Scientist: How does an antibody grip a surface where positively charged side chains lie beside greasy patches and exposed strand backbone? That is the problem posed by this site on small ribosomal subunit protein uS10.

The target sequence is: MKGQRIRIKLQGFDYRVIDQSALEIVETAKRSGARVSGPIPLPTRVEKLSVNRSPHVDKKSMEQFETRTHKRLIDIIEPTAQTVDELKKLNLPSGVDITINV

The starting antibody Fv is: VH: EVQLLESGGGLVQPGGSLRLSCAASGFTVDDDDMSWVRQAPGKGLEWVSSISWKRGTTYYADSVKGRFTISRDNSKNTLYLQMNSLRAEDTAVYYCAREGEIFLRGKDKIPVWGQGTTVTVSS VL: QAVLTQPASLSASPGASASLTCTLRSGISVGDYSIYWYQQKPGSPPQYLLRYGPYGLKQQGSGVPSRFSGSKDASANAGILLISGLQSEDEADYYCMIEYDGRQVFGGGTKLTVL

Colleague: All the structures and binding effects we discuss are computed predictions, and none is a laboratory measurement. HC and LC mark the antibody's heavy and light chains, and residues without either label belong to the target. Numbering is sequential along each chain. The template is the best design so far, on which each variant is built.

Scientist: What happens on changing HC lysine 54 to valine?

Colleague: The lysine, in CDR-H2, rests against target Leu42. The variant ranks better and becomes the template. Valine lies against Leu73 instead, while a hydrogen bond from LC Arg51 to Asn101 drops out. A compact, nonpolar side chain probably suits this leucine patch more than a long, charged one.

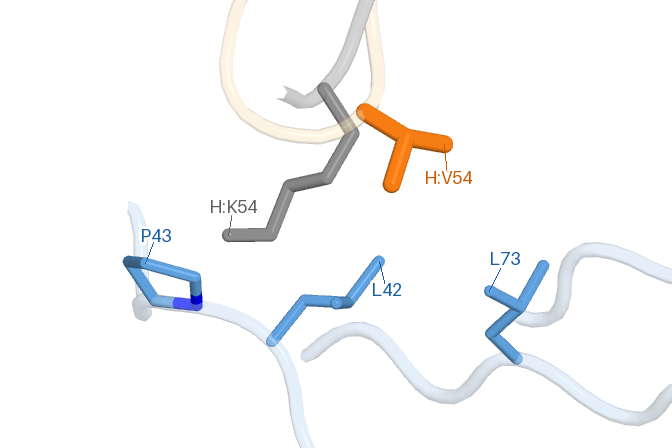
HC lysine 54 to valine, with the old side chain in gray, the new one in orange, and target Leu42, Pro43 and Leu73 in blue. Throughout, dashed lines are the polar contacts of just the one model drawn; the description keeps to bonds found in a majority of the models.

Scientist: What about HC arginine 105 to proline, together with LC glycine 56 to serine?

Colleague: The arginine, in CDR-H3, hydrogen-bonds to the backbone of Leu90, and the glycine, in CDR-L2, grazes Lys88. This pair ranks worse, so the template stays. Proline holds no lasting contact, though serine hydrogen-bonds to Asp85 and makes a backbone hydrogen bond with Lys88. HC Leu104 loses its packing against Ile98, as does LC Tyr55 against Ile6 and Pro79. Either mutation could be distorting its loop.

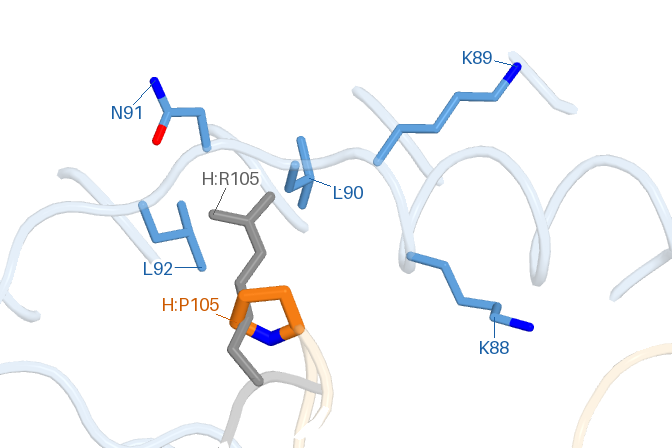
HC arginine 105 to proline, beside target Lys88, Leu90 and Leu92.

Scientist: And HC tryptophan 53 to phenylalanine, with LC serine 34 to tryptophan?

Colleague: HC Trp53 lies against Lys9 and Leu42, while LC Ser34, in CDR-L1, just reaches Val102. The variant ranks far worse, and the antibody cannot be placed reliably on the target. The smaller ring may give up packing, or the new tryptophan may crowd the interface, but the two effects cannot be separated.

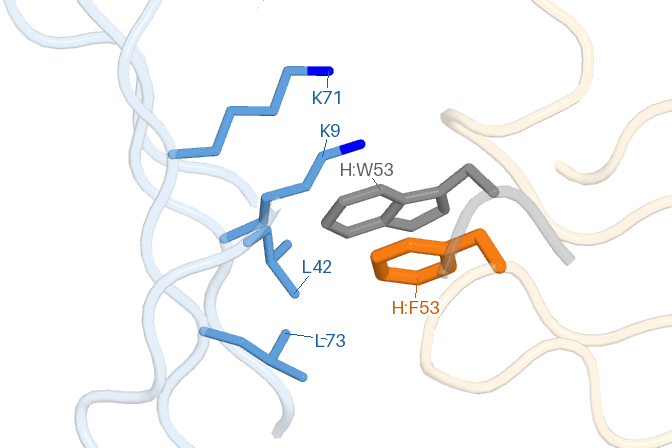
HC tryptophan 53 to phenylalanine, with target Lys9, Leu42, Lys71 and Leu73.

Scientist: How does LC tyrosine 55 to arginine fare?

Colleague: This CDR-L2 tyrosine spreads across Gln4, Ile6, Pro79, Thr80, Val84 and Val102. With arginine the design ranks far worse and has no dependable binding arrangement. A flexible, charged side chain is probably a poor substitute for a broad ring on this largely nonpolar surface.

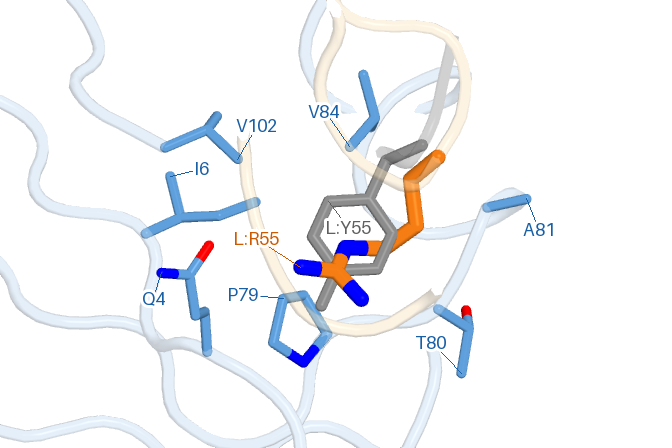
LC tyrosine 55 to arginine, among target Ile6, Pro79, Thr80, Val84 and Val102.

Scientist: Suppose HC glutamate 101 to alanine is paired with LC glycine 56 to tyrosine?

Colleague: The CDR-H3 glutamate forms a salt bridge with Lys9, and both touches and hydrogen-bonds to Thr99. The glycine skims Lys88. The combination ranks worse. Alanine keeps only the packing against Thr99, and the new tyrosine finds no stable partner. LC Tyr55 gains a hydrogen bond to the Pro79 backbone but stops packing against Ile6, Pro79 and Val102. Losing the salt bridge could matter, as could the shift in CDR-L2.

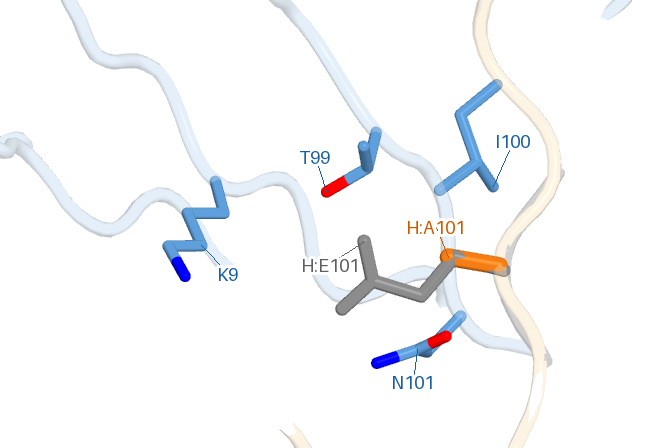
HC glutamate 101 to alanine, near target Lys9 and Thr99.

Scientist: What does LC glycine 56 to tyrosine do alone?

Colleague: Replacing that glycine, with its faint touch on Lys88, also ranks worse. Tyrosine again makes no consistent contact, and LC Leu57 loses Val102, although HC Thr28 picks up Arg45. Glycine may allow a loop shape that larger residues disturb. Since this mutation is harmful alone, the previous result cannot be pinned on the alanine.

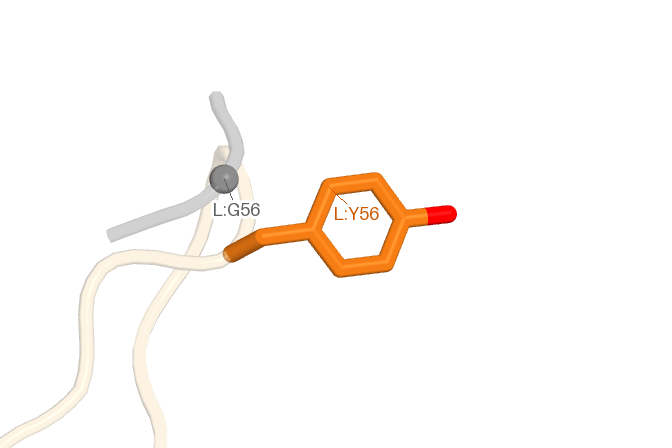
LC glycine 56 to tyrosine, with no target residue near enough to be drawn.

Scientist: How about HC arginine 105 to phenylalanine?

Colleague: In the template, arginine donates that hydrogen bond to the Leu90 backbone. The ranking is about the same, and the mutation is not carried forward. Phenylalanine leans on Lys88, Leu90 and Leu92, so nonpolar packing may make up for the missing bond.

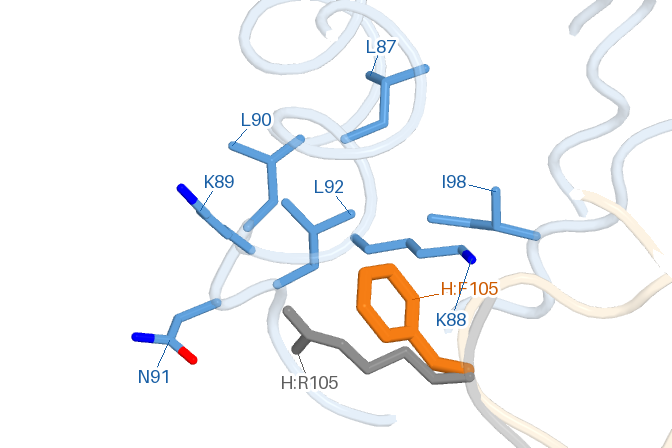
HC arginine 105 to phenylalanine, alongside target Lys88, Leu90 and Leu92.

Scientist: What comes of LC tyrosine 55 to alanine?

Colleague: The ring covers the patch around Ile6, Pro79, Val84 and Val102. Alanine ranks far worse, leaving no trustworthy model of the complex. No charge is introduced here, which suggests that losing coverage of the patch is costly in itself.

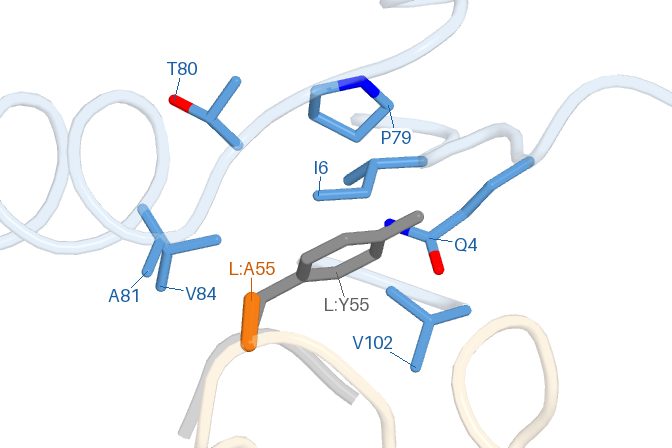
LC tyrosine 55 to alanine, with target Ile6, Pro79, Val84 and Val102.

Scientist: And HC aspartate 30 to glutamate, plus LC tyrosine 100 to aspartate?

Colleague: HC Asp30, in CDR-H1, forms a salt bridge with Arg45, while LC Tyr100, in CDR-L3, has no regular target contact. This variant ranks far better, and both mutations enter the template. HC Glu30 pairs with Lys71, and LC Asp100 brushes Lys2. Nearby, HC Asp31 gains a hydrogen bond to Gln11, HC Asp32 a salt bridge with Lys9, and HC Arg55 contact with Leu42. The longer acid may let CDR-H1 settle onto the basic strands, but neither mutation can take sole credit.

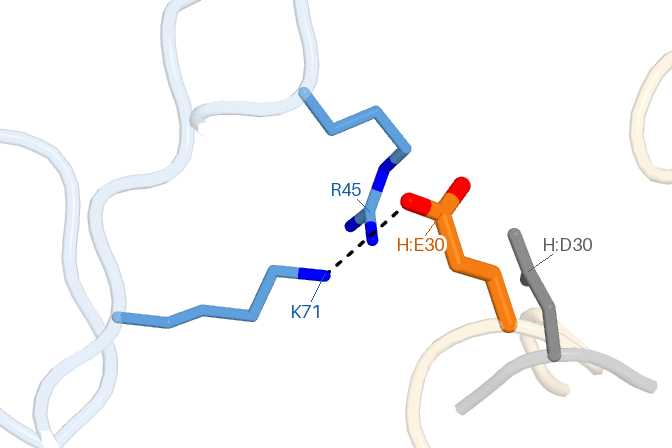
HC aspartate 30 to glutamate, near target Arg45 and Lys71.

Scientist: What about HC aspartate 31 to glutamate, with LC arginine 51 to tyrosine?

Colleague: HC Asp31 forms salt bridges with Arg45 and Lys71, a hydrogen bond to Gln11 and a backbone hydrogen bond to Lys9. LC Arg51, in the framework, hydrogen-bonds to Asn101 in this template. The result ranks far worse. Glutamate keeps those contacts except Gln11, and tyrosine has no firm partner. The salt bridges from HC Glu30 and HC Asp32 vanish, along with the contact between HC Arg55 and Leu42. Extra length may upset the acidic network, though the framework change could also be responsible.

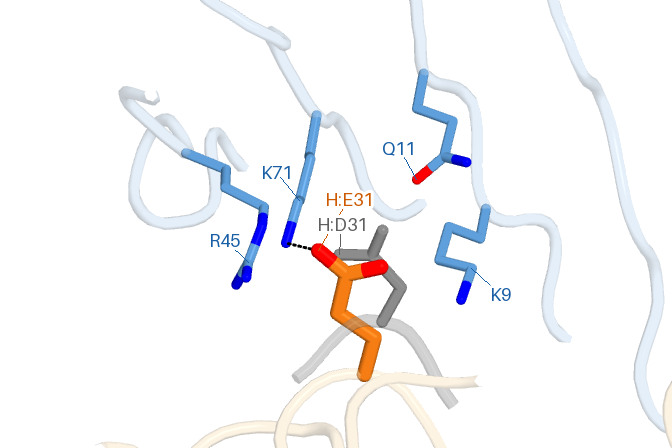
HC aspartate 31 to glutamate, among target Lys9, Gln11, Arg45 and Lys71.

Scientist: Where does LC tyrosine 55 to asparagine land?

Colleague: Here the tyrosine hydrogen-bonds to Gln4 and covers Ile6, Pro79, Thr80, Val84 and Val102. Asparagine ranks worse. It sits against Thr80, Ala81 and Val84 and hydrogen-bonds to the Ala81 backbone. It seems to hold one side of the patch while lacking the reach to span it.

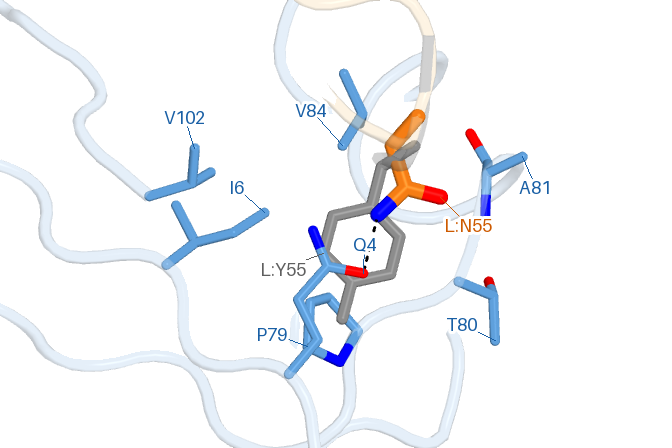
LC tyrosine 55 to asparagine, beside target Ile6, Thr80, Ala81 and Val84.

Scientist: What follows from HC isoleucine 102 to leucine?

Colleague: This CDR-H3 residue hydrogen-bonds to Ile100, backbone to backbone. The variant ranks about level, so isoleucine stays. Leucine keeps the bond, though LC Leu57 loses touch with Ile100. A main-chain interaction plausibly tolerates such a similar side chain.

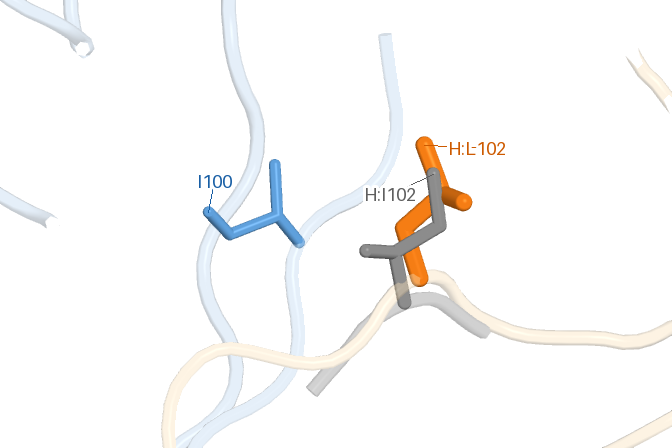
HC isoleucine 102 to leucine, next to target Ile100.

Scientist: And LC aspartate 100 to asparagine?

Colleague: The aspartate has only a glancing contact with Lys2. The ranking hardly moves, and the template stands. Asparagine touches Lys2 just as lightly, so a negative charge here is unlikely to explain the earlier gain from the paired mutations.

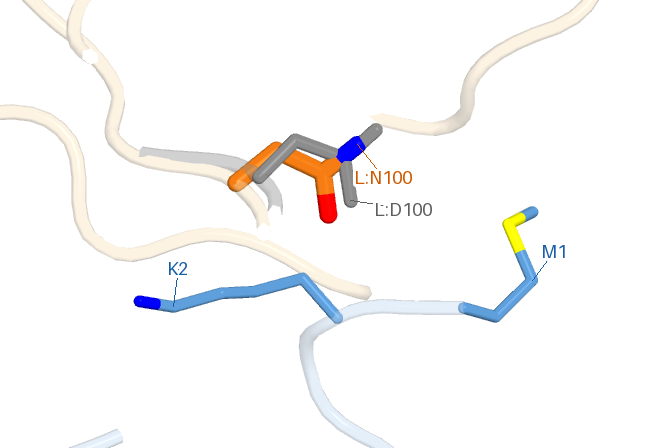
LC aspartate 100 to asparagine, near target Met1 and Lys2.

Scientist: How does HC phenylalanine 103 to serine compare?

Colleague: The ring, in CDR-H3, rests on Asp97 and Thr99. Serine ranks better and joins the template. It only grazes Ile98 and Thr99, but HC Gly100 gains a backbone hydrogen bond to Asn101, and LC Tyr55 adds contact with Ala81. Serine's own contacts do not explain the gain. Perhaps removing bulk lets the loop sit more comfortably along the target strand.

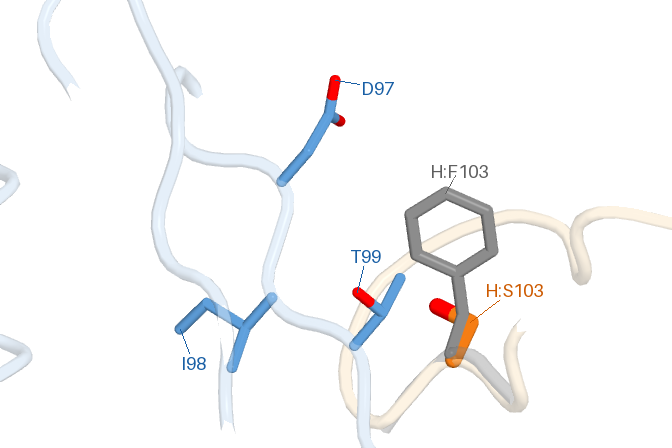
HC phenylalanine 103 to serine, along target Asp97, Ile98 and Thr99.

Scientist: What happens with LC leucine 57 to isoleucine?

Colleague: This CDR-L2 leucine nestles against Val84, Ile100 and Val102. The two designs rank about equally, and leucine is retained. Isoleucine touches the same residues, so either shape seems to fit. Elsewhere, HC Glu30 gains a salt bridge with Arg45, and LC Tyr55 trades its Ala81 contact for a hydrogen bond to the Gly3 backbone.

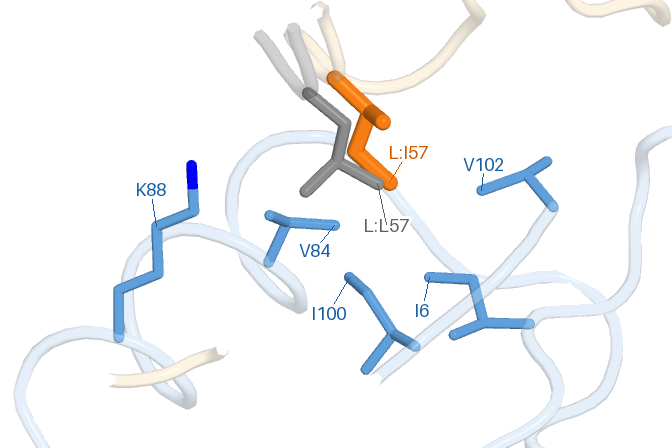
LC leucine 57 to isoleucine, with target Val84, Ile100 and Val102.

Scientist: And LC aspartate 32 to leucine?

Colleague: The aspartate, in CDR-L1, scarcely meets Gln4. The ranking is essentially unchanged, so the template is kept. Leucine lies against Lys2 and Gly3, but contacts so near the target's amino terminus may add little, since chain ends are often mobile.

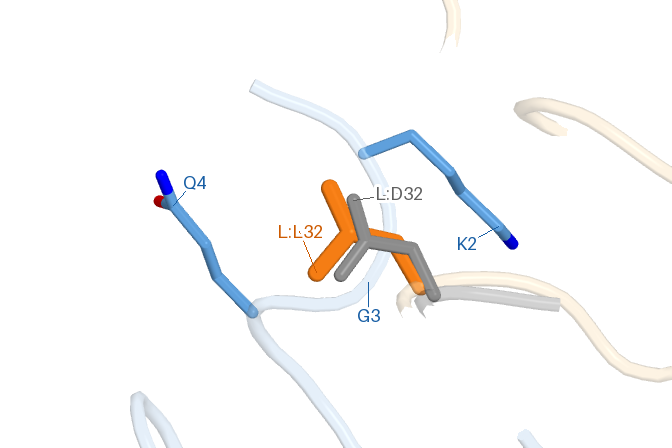
LC aspartate 32 to leucine, beside target Lys2, Gly3 and Gln4.

Scientist: Which design ranks best overall?

Colleague: The one combining HC lysine 54 to valine, HC aspartate 30 to glutamate, LC tyrosine 100 to aspartate and HC phenylalanine 103 to serine. It ranks far better than the start, and its interface is predicted with confidence.

Its sequence is: VH: EVQLLESGGGLVQPGGSLRLSCAASGFTVEDDDMSWVRQAPGKGLEWVSSISWVRGTTYYADSVKGRFTISRDNSKNTLYLQMNSLRAEDTAVYYCAREGEISLRGKDKIPVWGQGTTVTVSS VL: QAVLTQPASLSASPGASASLTCTLRSGISVGDYSIYWYQQKPGSPPQYLLRYGPYGLKQQGSGVPSRFSGSKDASANAGILLISGLQSEDEADYYCMIEDDGRQVFGGGTKLTVL

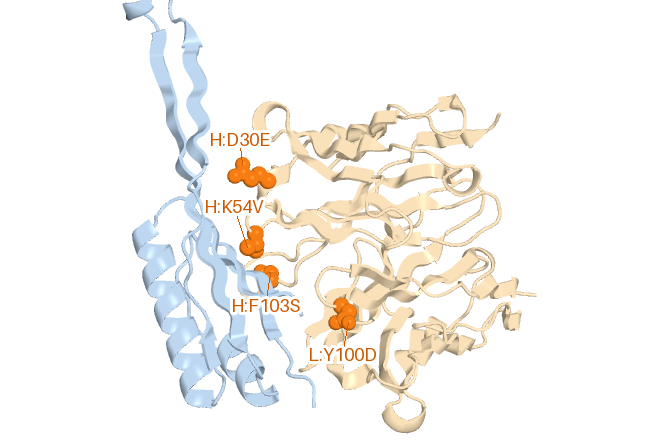
The whole final complex, with the target in pale blue, the binder in pale orange and the side chains that differ from the start as orange spheres.

Scientist: So what does this target want from a binder?

Colleague: The predictions favor acids facing Lys9, Arg45 and Lys71, supplied by HC Glu30, HC Asp31, HC Asp32 and HC Glu101. Beside them, nonpolar HC Trp53 and compact HC Val54 cover the patch around Leu42 and Leu73. CDR-H3 pairs its backbone with Ile98 and Ile100 through HC Ile102 and HC Leu104, with a small serine preferred over phenylalanine between them. On the light chain, they favor the broad ring of LC Tyr55 across Ile6, Pro79 and Val84, followed by LC Gly56 and a branched, nonpolar side chain such as LC Leu57.

They argue against shrinking or charging LC Tyr55 and against adding bulk at LC Gly56. HC Trp53, LC Ser34, HC Asp31 and LC Arg51 also call for caution, though that evidence comes only from paired mutations. Extra contacts at the margins bring no clear predicted gain, so the priority is to keep the acidic network, the backbone pairing and the tyrosine's packing intact together.